User: How can a helical binder cover a strand surface where nonpolar side chains lie among charged ones, with acidic loops alongside? The target is a Bradyrhizobium protein containing a HicB-like antitoxin domain, and the design is an 86-residue minibinder.

Target sequence: MDVTYYVALPFVIADDGLAAGEAVECLSANAAVMRAEALSRKPGCAGAVAFSRTGDPSSGDFSDAKLIRKFGEVPDDLSTL

Starting binder: EIGEAERKVEELDRFVRRAARIDRAAGLAFLLQKDIIARYLRQAKAAVGRDAARVRALIRKVRRYYRMFYRLFREYMEEYRRRMNQ

The predicted pose of the binder on its target:
Amino acid sequence: MDVTYYVALPFVIADDGLAAGEAVECLSANAAVMRAEALSRKPGCAGAVAFSRTGDPSSGDFSDAKLIRKFGEVPDDLSTL
Amino acid sequence: EIGEAERKVEELDRFVRRAARIDRAAGLAFLLQKDIIARYLRQAKAAVGRDAARVRALIRKVRRYYRMFYRLFREYMEEYRRRMNQ
Repeated sequence: MDVTYYVALPFVIADDGLAAGEAVECLSANAAVMRAEALSRKPGCAGAVAFSRTGDPSSGDFSDAKLIRKFGEVPDDLSTL
Repeated sequence: EIGEAERKVEELDRFVRRAARIDRAAGLAFLLQKDIIARYLRQAKAAVGRDAARVRALIRKVRRYYRMFYRLFREYMEEYRRRMNQ
């Protein structure tokens, strides 16, 4: 049976672009949005995204990421989701 | 160049699975980064024979993001190892 997971992921400025920081798993879409917003406000953080994936955790097979919200600066490919 | 990029993307899948065994959120975040790289590779493959400059530009993006992924993954594994040794 497929399970949906929600993640907040910050991005920081690095030499060759925006580098992902430490991911935070959240219990809901709203929780991921709130966490991503909070992360984006931290000093040193350029931006953050809240996204979800649906899949089977035992196999590691997941659907394409679903972008819920973005805050601040995130990689260009995420901006077009 | 396409074949090398394909092998790199397959290698990233193994790294994603290793991270996911440690921490699901980390695995999902690395998977997102792998998906971005795979999308650039798909675009490069679609441009073969039609736009050589576009193929080269997309392959440079694949290499750049692979390098960043690998650095972040190595740092993650080093931090994990430090926590386990405390």

Model: It has to bury nonpolar surface without crowding it, while leaving charged groups either a partner or access to water. The structures and binding effects that follow are plausible, but all are computed and none is measured.

User: The first trial swaps the binder's I to V at position 36 and E to R at position 79. I36, on helix 2, touches target D77 and L78, while E79, on helix 3, has no steady partner. What happens?

Model: The variant is far more likely to bind, by the model, and becomes the best design so far. V36 meets target D77 and L81, and R79 stays free. Binder R39 now hydrogen-bonds to the target's T80 backbone, and binder Y65 to target D77. The smaller valine may let this loop settle closer, though neither swap is tested alone.

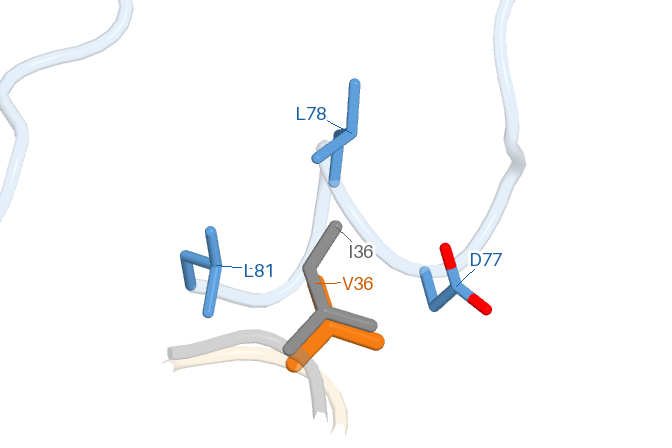
I to V at position 36 near target D77, L78 and L81, with the old side chain gray, the new one orange and target residues blue. The close-ups each come from a single predicted structure, whose polar contacts are dashed; the description keeps to bonds found in a majority of the models.

User: What about M to H at position 68? This helix 3 methionine lies along target D16, G17, L18 and A19.

Model: The calculation strongly disfavors it. H68 keeps only target A19, which binder L72 stops touching. A rigid ring probably cannot follow this stretch as a flexible chain does.

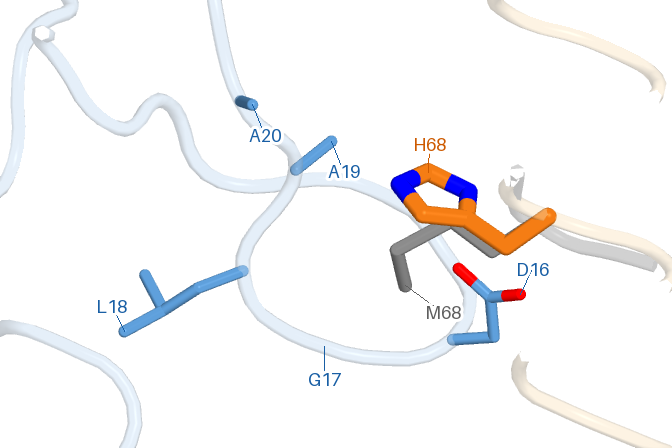
M to H at position 68, beside target D16 through A20.

User: And L to V at position 28, where the helix 2 leucine sits among target Y5, V7, F51, R53 and F62?

Model: A much weaker binder is expected. No reliable bound arrangement emerges, so new contacts are unknown. Valine is shorter and branches nearer the backbone, and likely cannot fill this largely aromatic hollow.

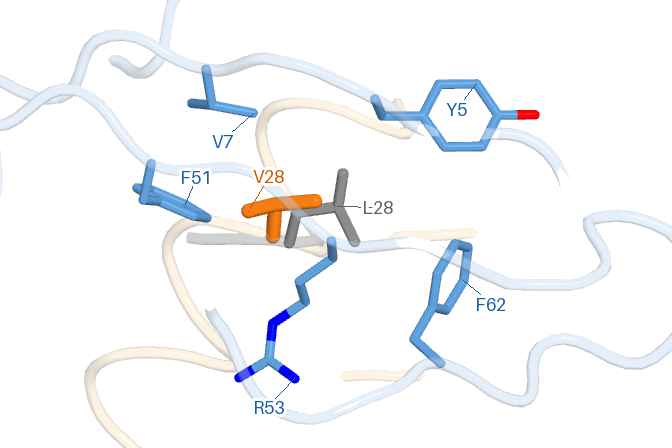
L to V at position 28, overlaid on the earlier pose with target Y5, V7, F51, R53 and F62.

User: Next come A to M at position 29 and R to H at position 71. A29 touches target L9, and R71 forms a salt bridge with target D16.

Model: By the model, this pair is far less likely to bind. M29 reaches target L9, A20 and A23, but H71 loses the bridge, and binder L28, M68 and L72 all give up contacts. Crowding at 29, lost charge at 71, or both could be responsible.

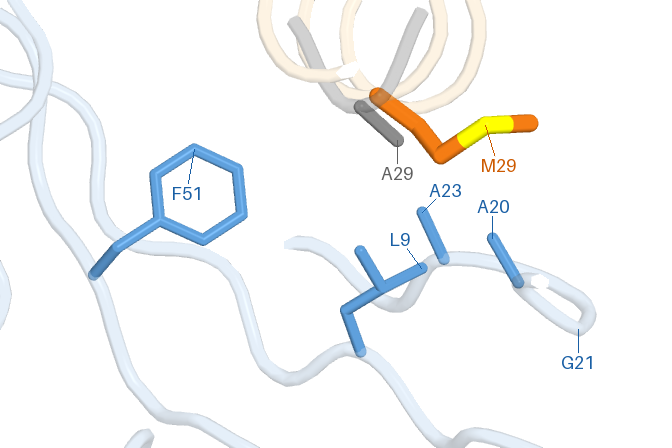
A to M at position 29, near target L9, A20 and A23.

User: Take D to E at position 13, R to I at position 24 and A to R at position 38. Only R24 engages the target, resting against Y5, hydrogen-bonding to it and pairing with E25.

Model: The set is heavily disfavored by the calculation. I24 touches target Y5, E25 and F62 without those polar bonds, and binder Y65 loses its bond to target D77, among other losses. Isoleucine's branching may shift the helix, but the other swaps could also matter.

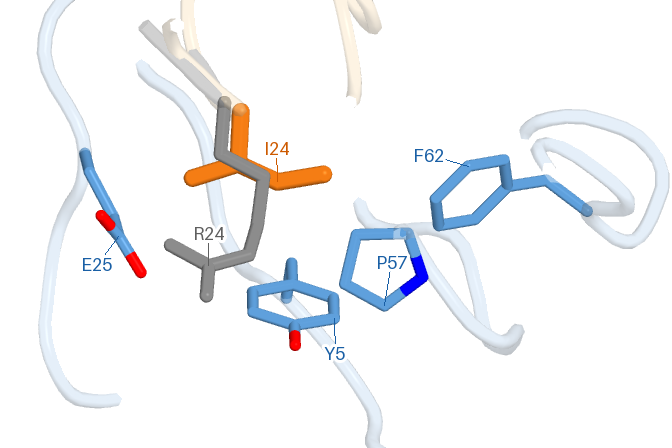
R to I at position 24, with target Y5, E25, P57 and F62.

User: How about L to F at position 31 with Y to F at position 76? L31 leans on target R53, and Y76 has no lasting contact.

Model: Binding becomes much less likely, by the model, which cannot place this variant with confidence. A bulky ring beside target R53 is the likelier culprit, since position 31 is in the interface, but the swaps are not separated.

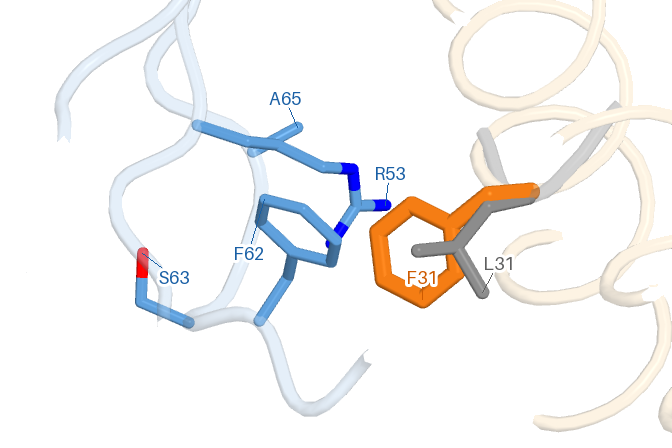
L to F at position 31, superimposed on the earlier pose near target R53 and F62.

User: Suppose the swap is M to Y at position 68, again replacing the methionine along target D16 through A19.

Model: That is expected to be a far weaker binder. Y68 holds only target A19, as histidine does, which suggests that rings fit poorly here.

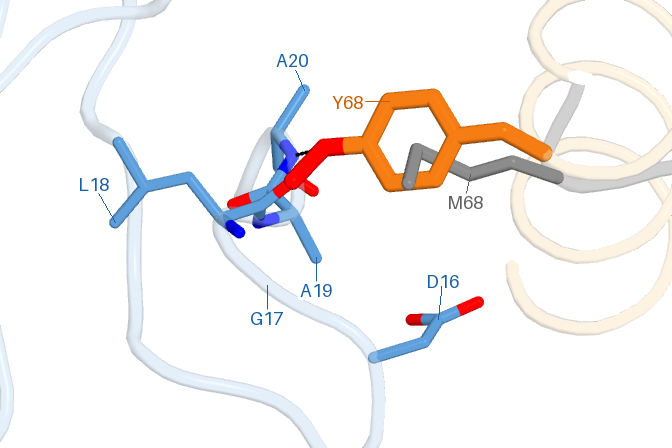
M to Y at position 68, alongside target D16 through A20.

User: What of R to K at position 24, A to R at position 29 and R to V at position 83? R24 bonds with target Y5 and E25, A29 touches target L9, and R83 has no steady partner.

Model: The calculation strongly disfavors them and gives no dependable complex. A long, charged arginine may not fit against nonpolar target L9, though there are no contacts to confirm this.

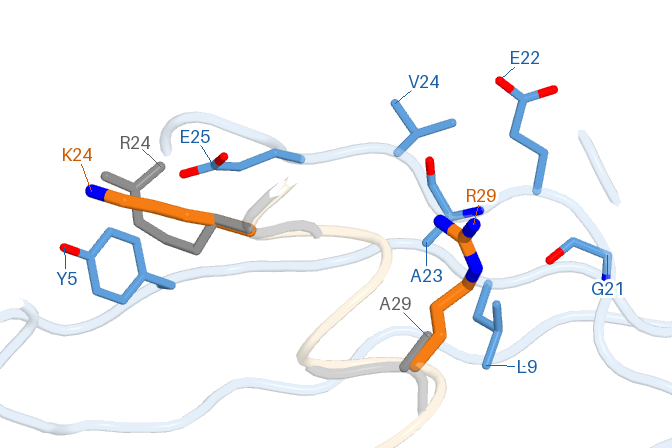
R to K at position 24 and A to R at position 29, laid onto the earlier pose near target Y5, L9 and E25.

User: Now Y to K at position 65, on helix 3. The tyrosine hydrogen-bonds to target D77.

Model: A much stronger binder is expected, and K65 joins V36 and R79 in the best design so far. Lysine forms a salt bridge with target D77. A positive charge plausibly suits that carboxylate better than a neutral hydroxyl does, and the gain comes even though binder R24 loses its bridge to target E25.

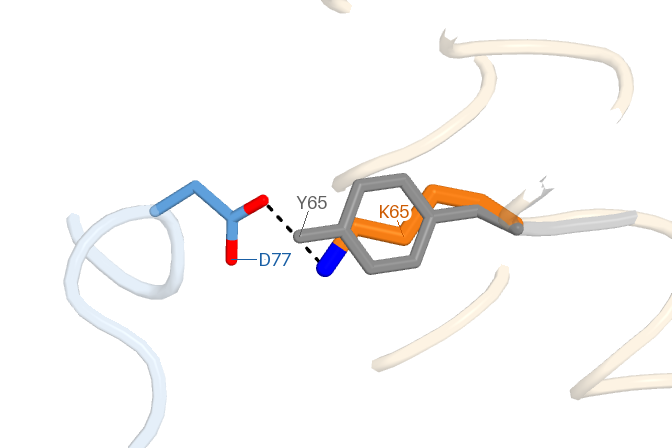
Y to K at position 65, with target D77.

User: Then R to M at position 17, A to L at position 20 and Y to F at position 76? None of these residues steadily touches the target.

Model: The calculation favors this set, and all three swaps carry forward. M17 rests on target S59 and G60, L20 meets target F62, and binder R24 regains its bridge to target E25. F76 stays out of contact. Bringing helix 1 into the interface probably helps, although no single swap can be credited.

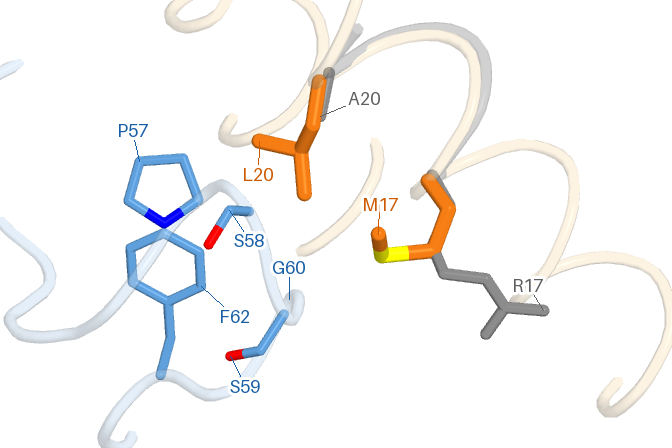
R to M at position 17 and A to L at position 20, near target S59, G60 and F62.

User: Consider Q to M at position 33 and M to Q at position 68. Q33 grazes target A20, and M68 still spans target D16 through A19.

Model: The variant is about as likely to bind, by the model, so the best design so far stands. M33 settles against target A20. Q68 touches target D16 and A19, hydrogen-bonding to the D16 side chain and the backbones of D16 and L18. Flexible glutamine may replace packing with polar bonds, or the two swaps may offset each other.

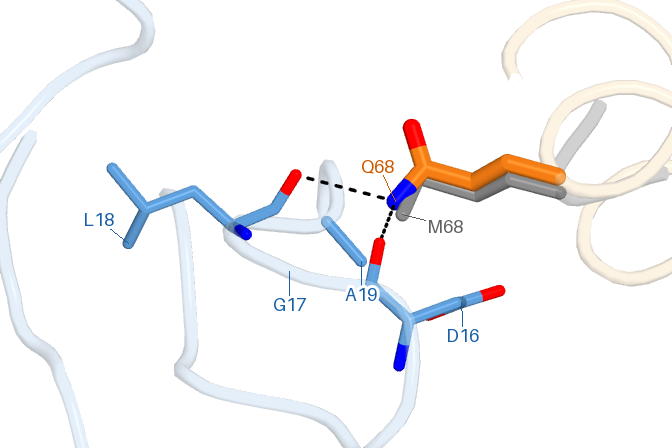
M to Q at position 68, beside target D16 through A19.

User: What follows from A to T at position 25, D to V at position 35 and R to N at position 79? A25 nestles against target A23, V24 and E25. D35 pairs with target R53, and R79 by now pairs with target E22.

Model: This is expected to be a much weaker binder, and its placement is uncertain. The swaps remove the charges behind those salt bridges and enlarge a closely packed alanine, and any of that might explain the drop.

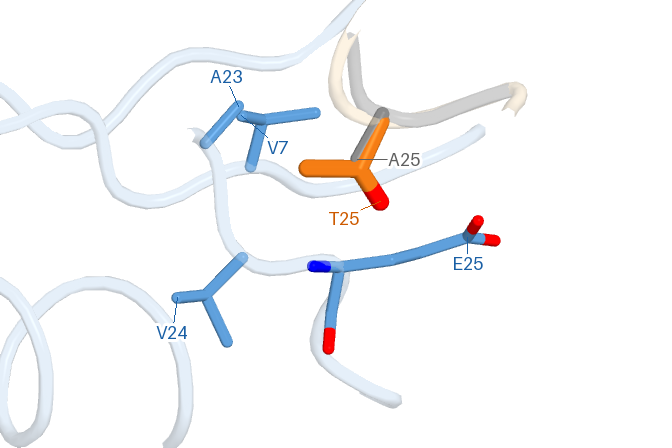
A to T at position 25, overlaid on the earlier pose with target V7, A23, V24 and E25.

User: And L to F at position 20 together with M to H at position 68? L20 touches target F62, and M68 covers target D16 through A19.

Model: The pair is strongly disfavored by the calculation. F20 adds target P57, H68 hydrogen-bonds to target D16, and binder R83 pairs with target E22. Yet H68 misses target G17 and L18, and binder L72 leaves target A19. Histidine fares badly alone, so it is the main suspect.

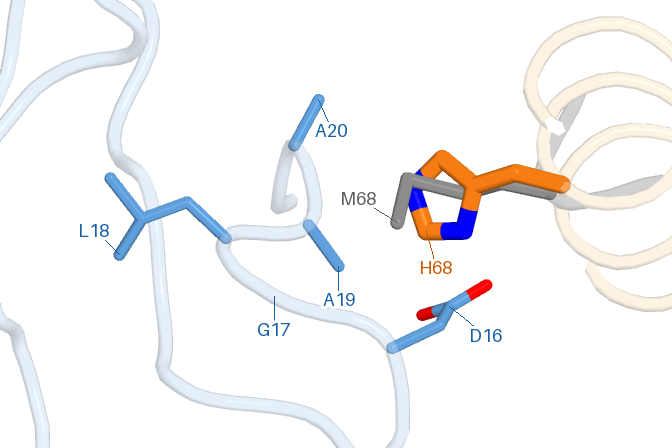
M to H at position 68, shown with target D16 through A20.

User: How does R to L at position 24 fare? The arginine lies against target Y5 and P57 and bridges to target E25.

Model: The calculation has no real preference, and R24 stays. Leucine keeps target Y5 and P57 without the bridge, suggesting that packing matters more than charge here.

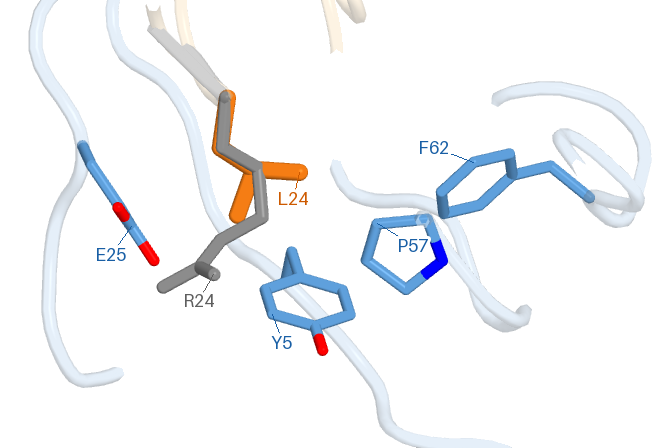
R to L at position 24, among target Y5, E25, P57 and F62.

User: What about L to M at position 31, where leucine now touches target R53 and F62?

Model: It is expected to be neither a stronger nor a weaker binder, so L31 remains. Methionine meets the same residues, probably because it is similar in size and can bend to fit.

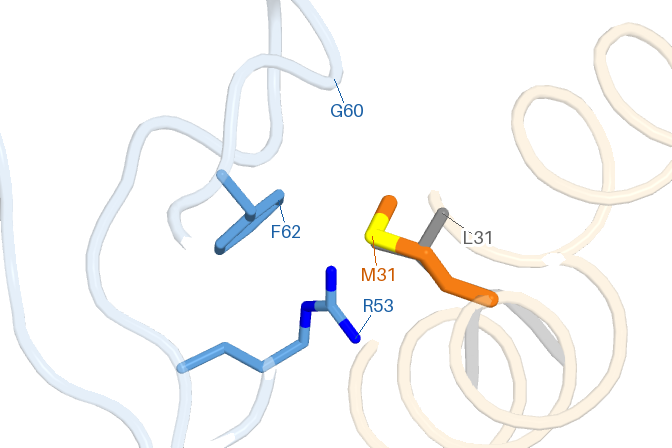
L to M at position 31, near target R53, G60 and F62.

User: Try L to F at position 32, R to M at position 64 and L to M at position 72. L32 contacts target F51 and L78, R64 only brushes target D16, and L72 rests on target A19.

Model: By the model, this variant is much less likely to bind. F32 adds target A65 and L81, M72 adds target A20, and M64 stays marginal, while binder R79 loses target E22. Extra bulk might displace the helices, but the contacts do not clearly explain so large a drop.

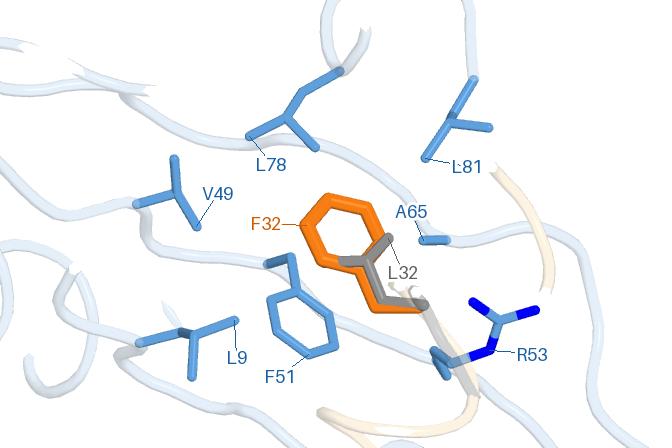
L to F at position 32, with target F51, A65, L78 and L81.

User: And A to N at position 26 with M to Y at position 68? A26 just skims target A23, and M68 follows target D16 through A19.

Model: The calculation disfavors this by a wide margin. N26 hydrogen-bonds to the target's A23 backbone, but Y68 misses target G17 and L18, and binder L72 loses target A19. Tyrosine's poor showing alone makes it the probable cause, leaving the asparagine's effect unknown.

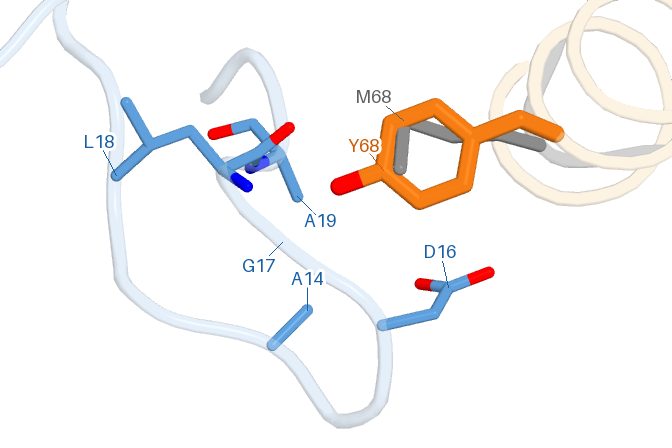
M to Y at position 68, near target A14 and D16 through A19.

User: Which design ranks best overall?

Model: The one from the tenth trial, which differs from the start by M17, L20, V36, K65, F76 and R79. It is expected to be a far stronger binder than the start, and its interface is predicted with confidence.

Final binder: EIGEAERKVEELDRFVMRALRIDRAAGLAFLLQKDVIARYLRQAKAAVGRDAARVRALIRKVRRKYRMFYRLFREFMERYRRRMNQ

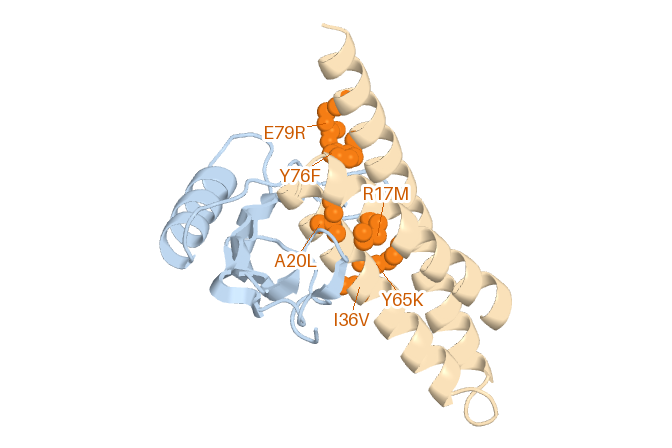
The whole final complex, with the target pale blue, the binder pale orange and side chains that differ from the start as orange spheres.

User: So what does this target want from a binder?

Model: The predictions favor a closely fitted nonpolar face on helix 2. Binder L28 sits among target Y5, V7, F51 and F62, supported by leucine or methionine at 31, leucine at 32, valine at 36 and alanines at 25 and 29. Position 24 accepts arginine or leucine against target Y5. On helix 1, M17 and L20 extend this face toward target S59, G60 and F62.

Around that core, the favored design matches charges: binder D35 with target R53, and binder K65, R71 and R79 with target D77, D16 and E22, respectively. Of these, only K65 is supported by a single swap. Binder position 68 does best with a flexible, unbranched chain, either methionine or possibly glutamine.

The predictions argue most clearly against histidine or tyrosine at binder position 68 and valine at 28. With less certainty, because those swaps come in groups, they also argue against larger residues at 25 and 29, phenylalanine at 31 or 32, and removing the charges at 35, 71 and 79.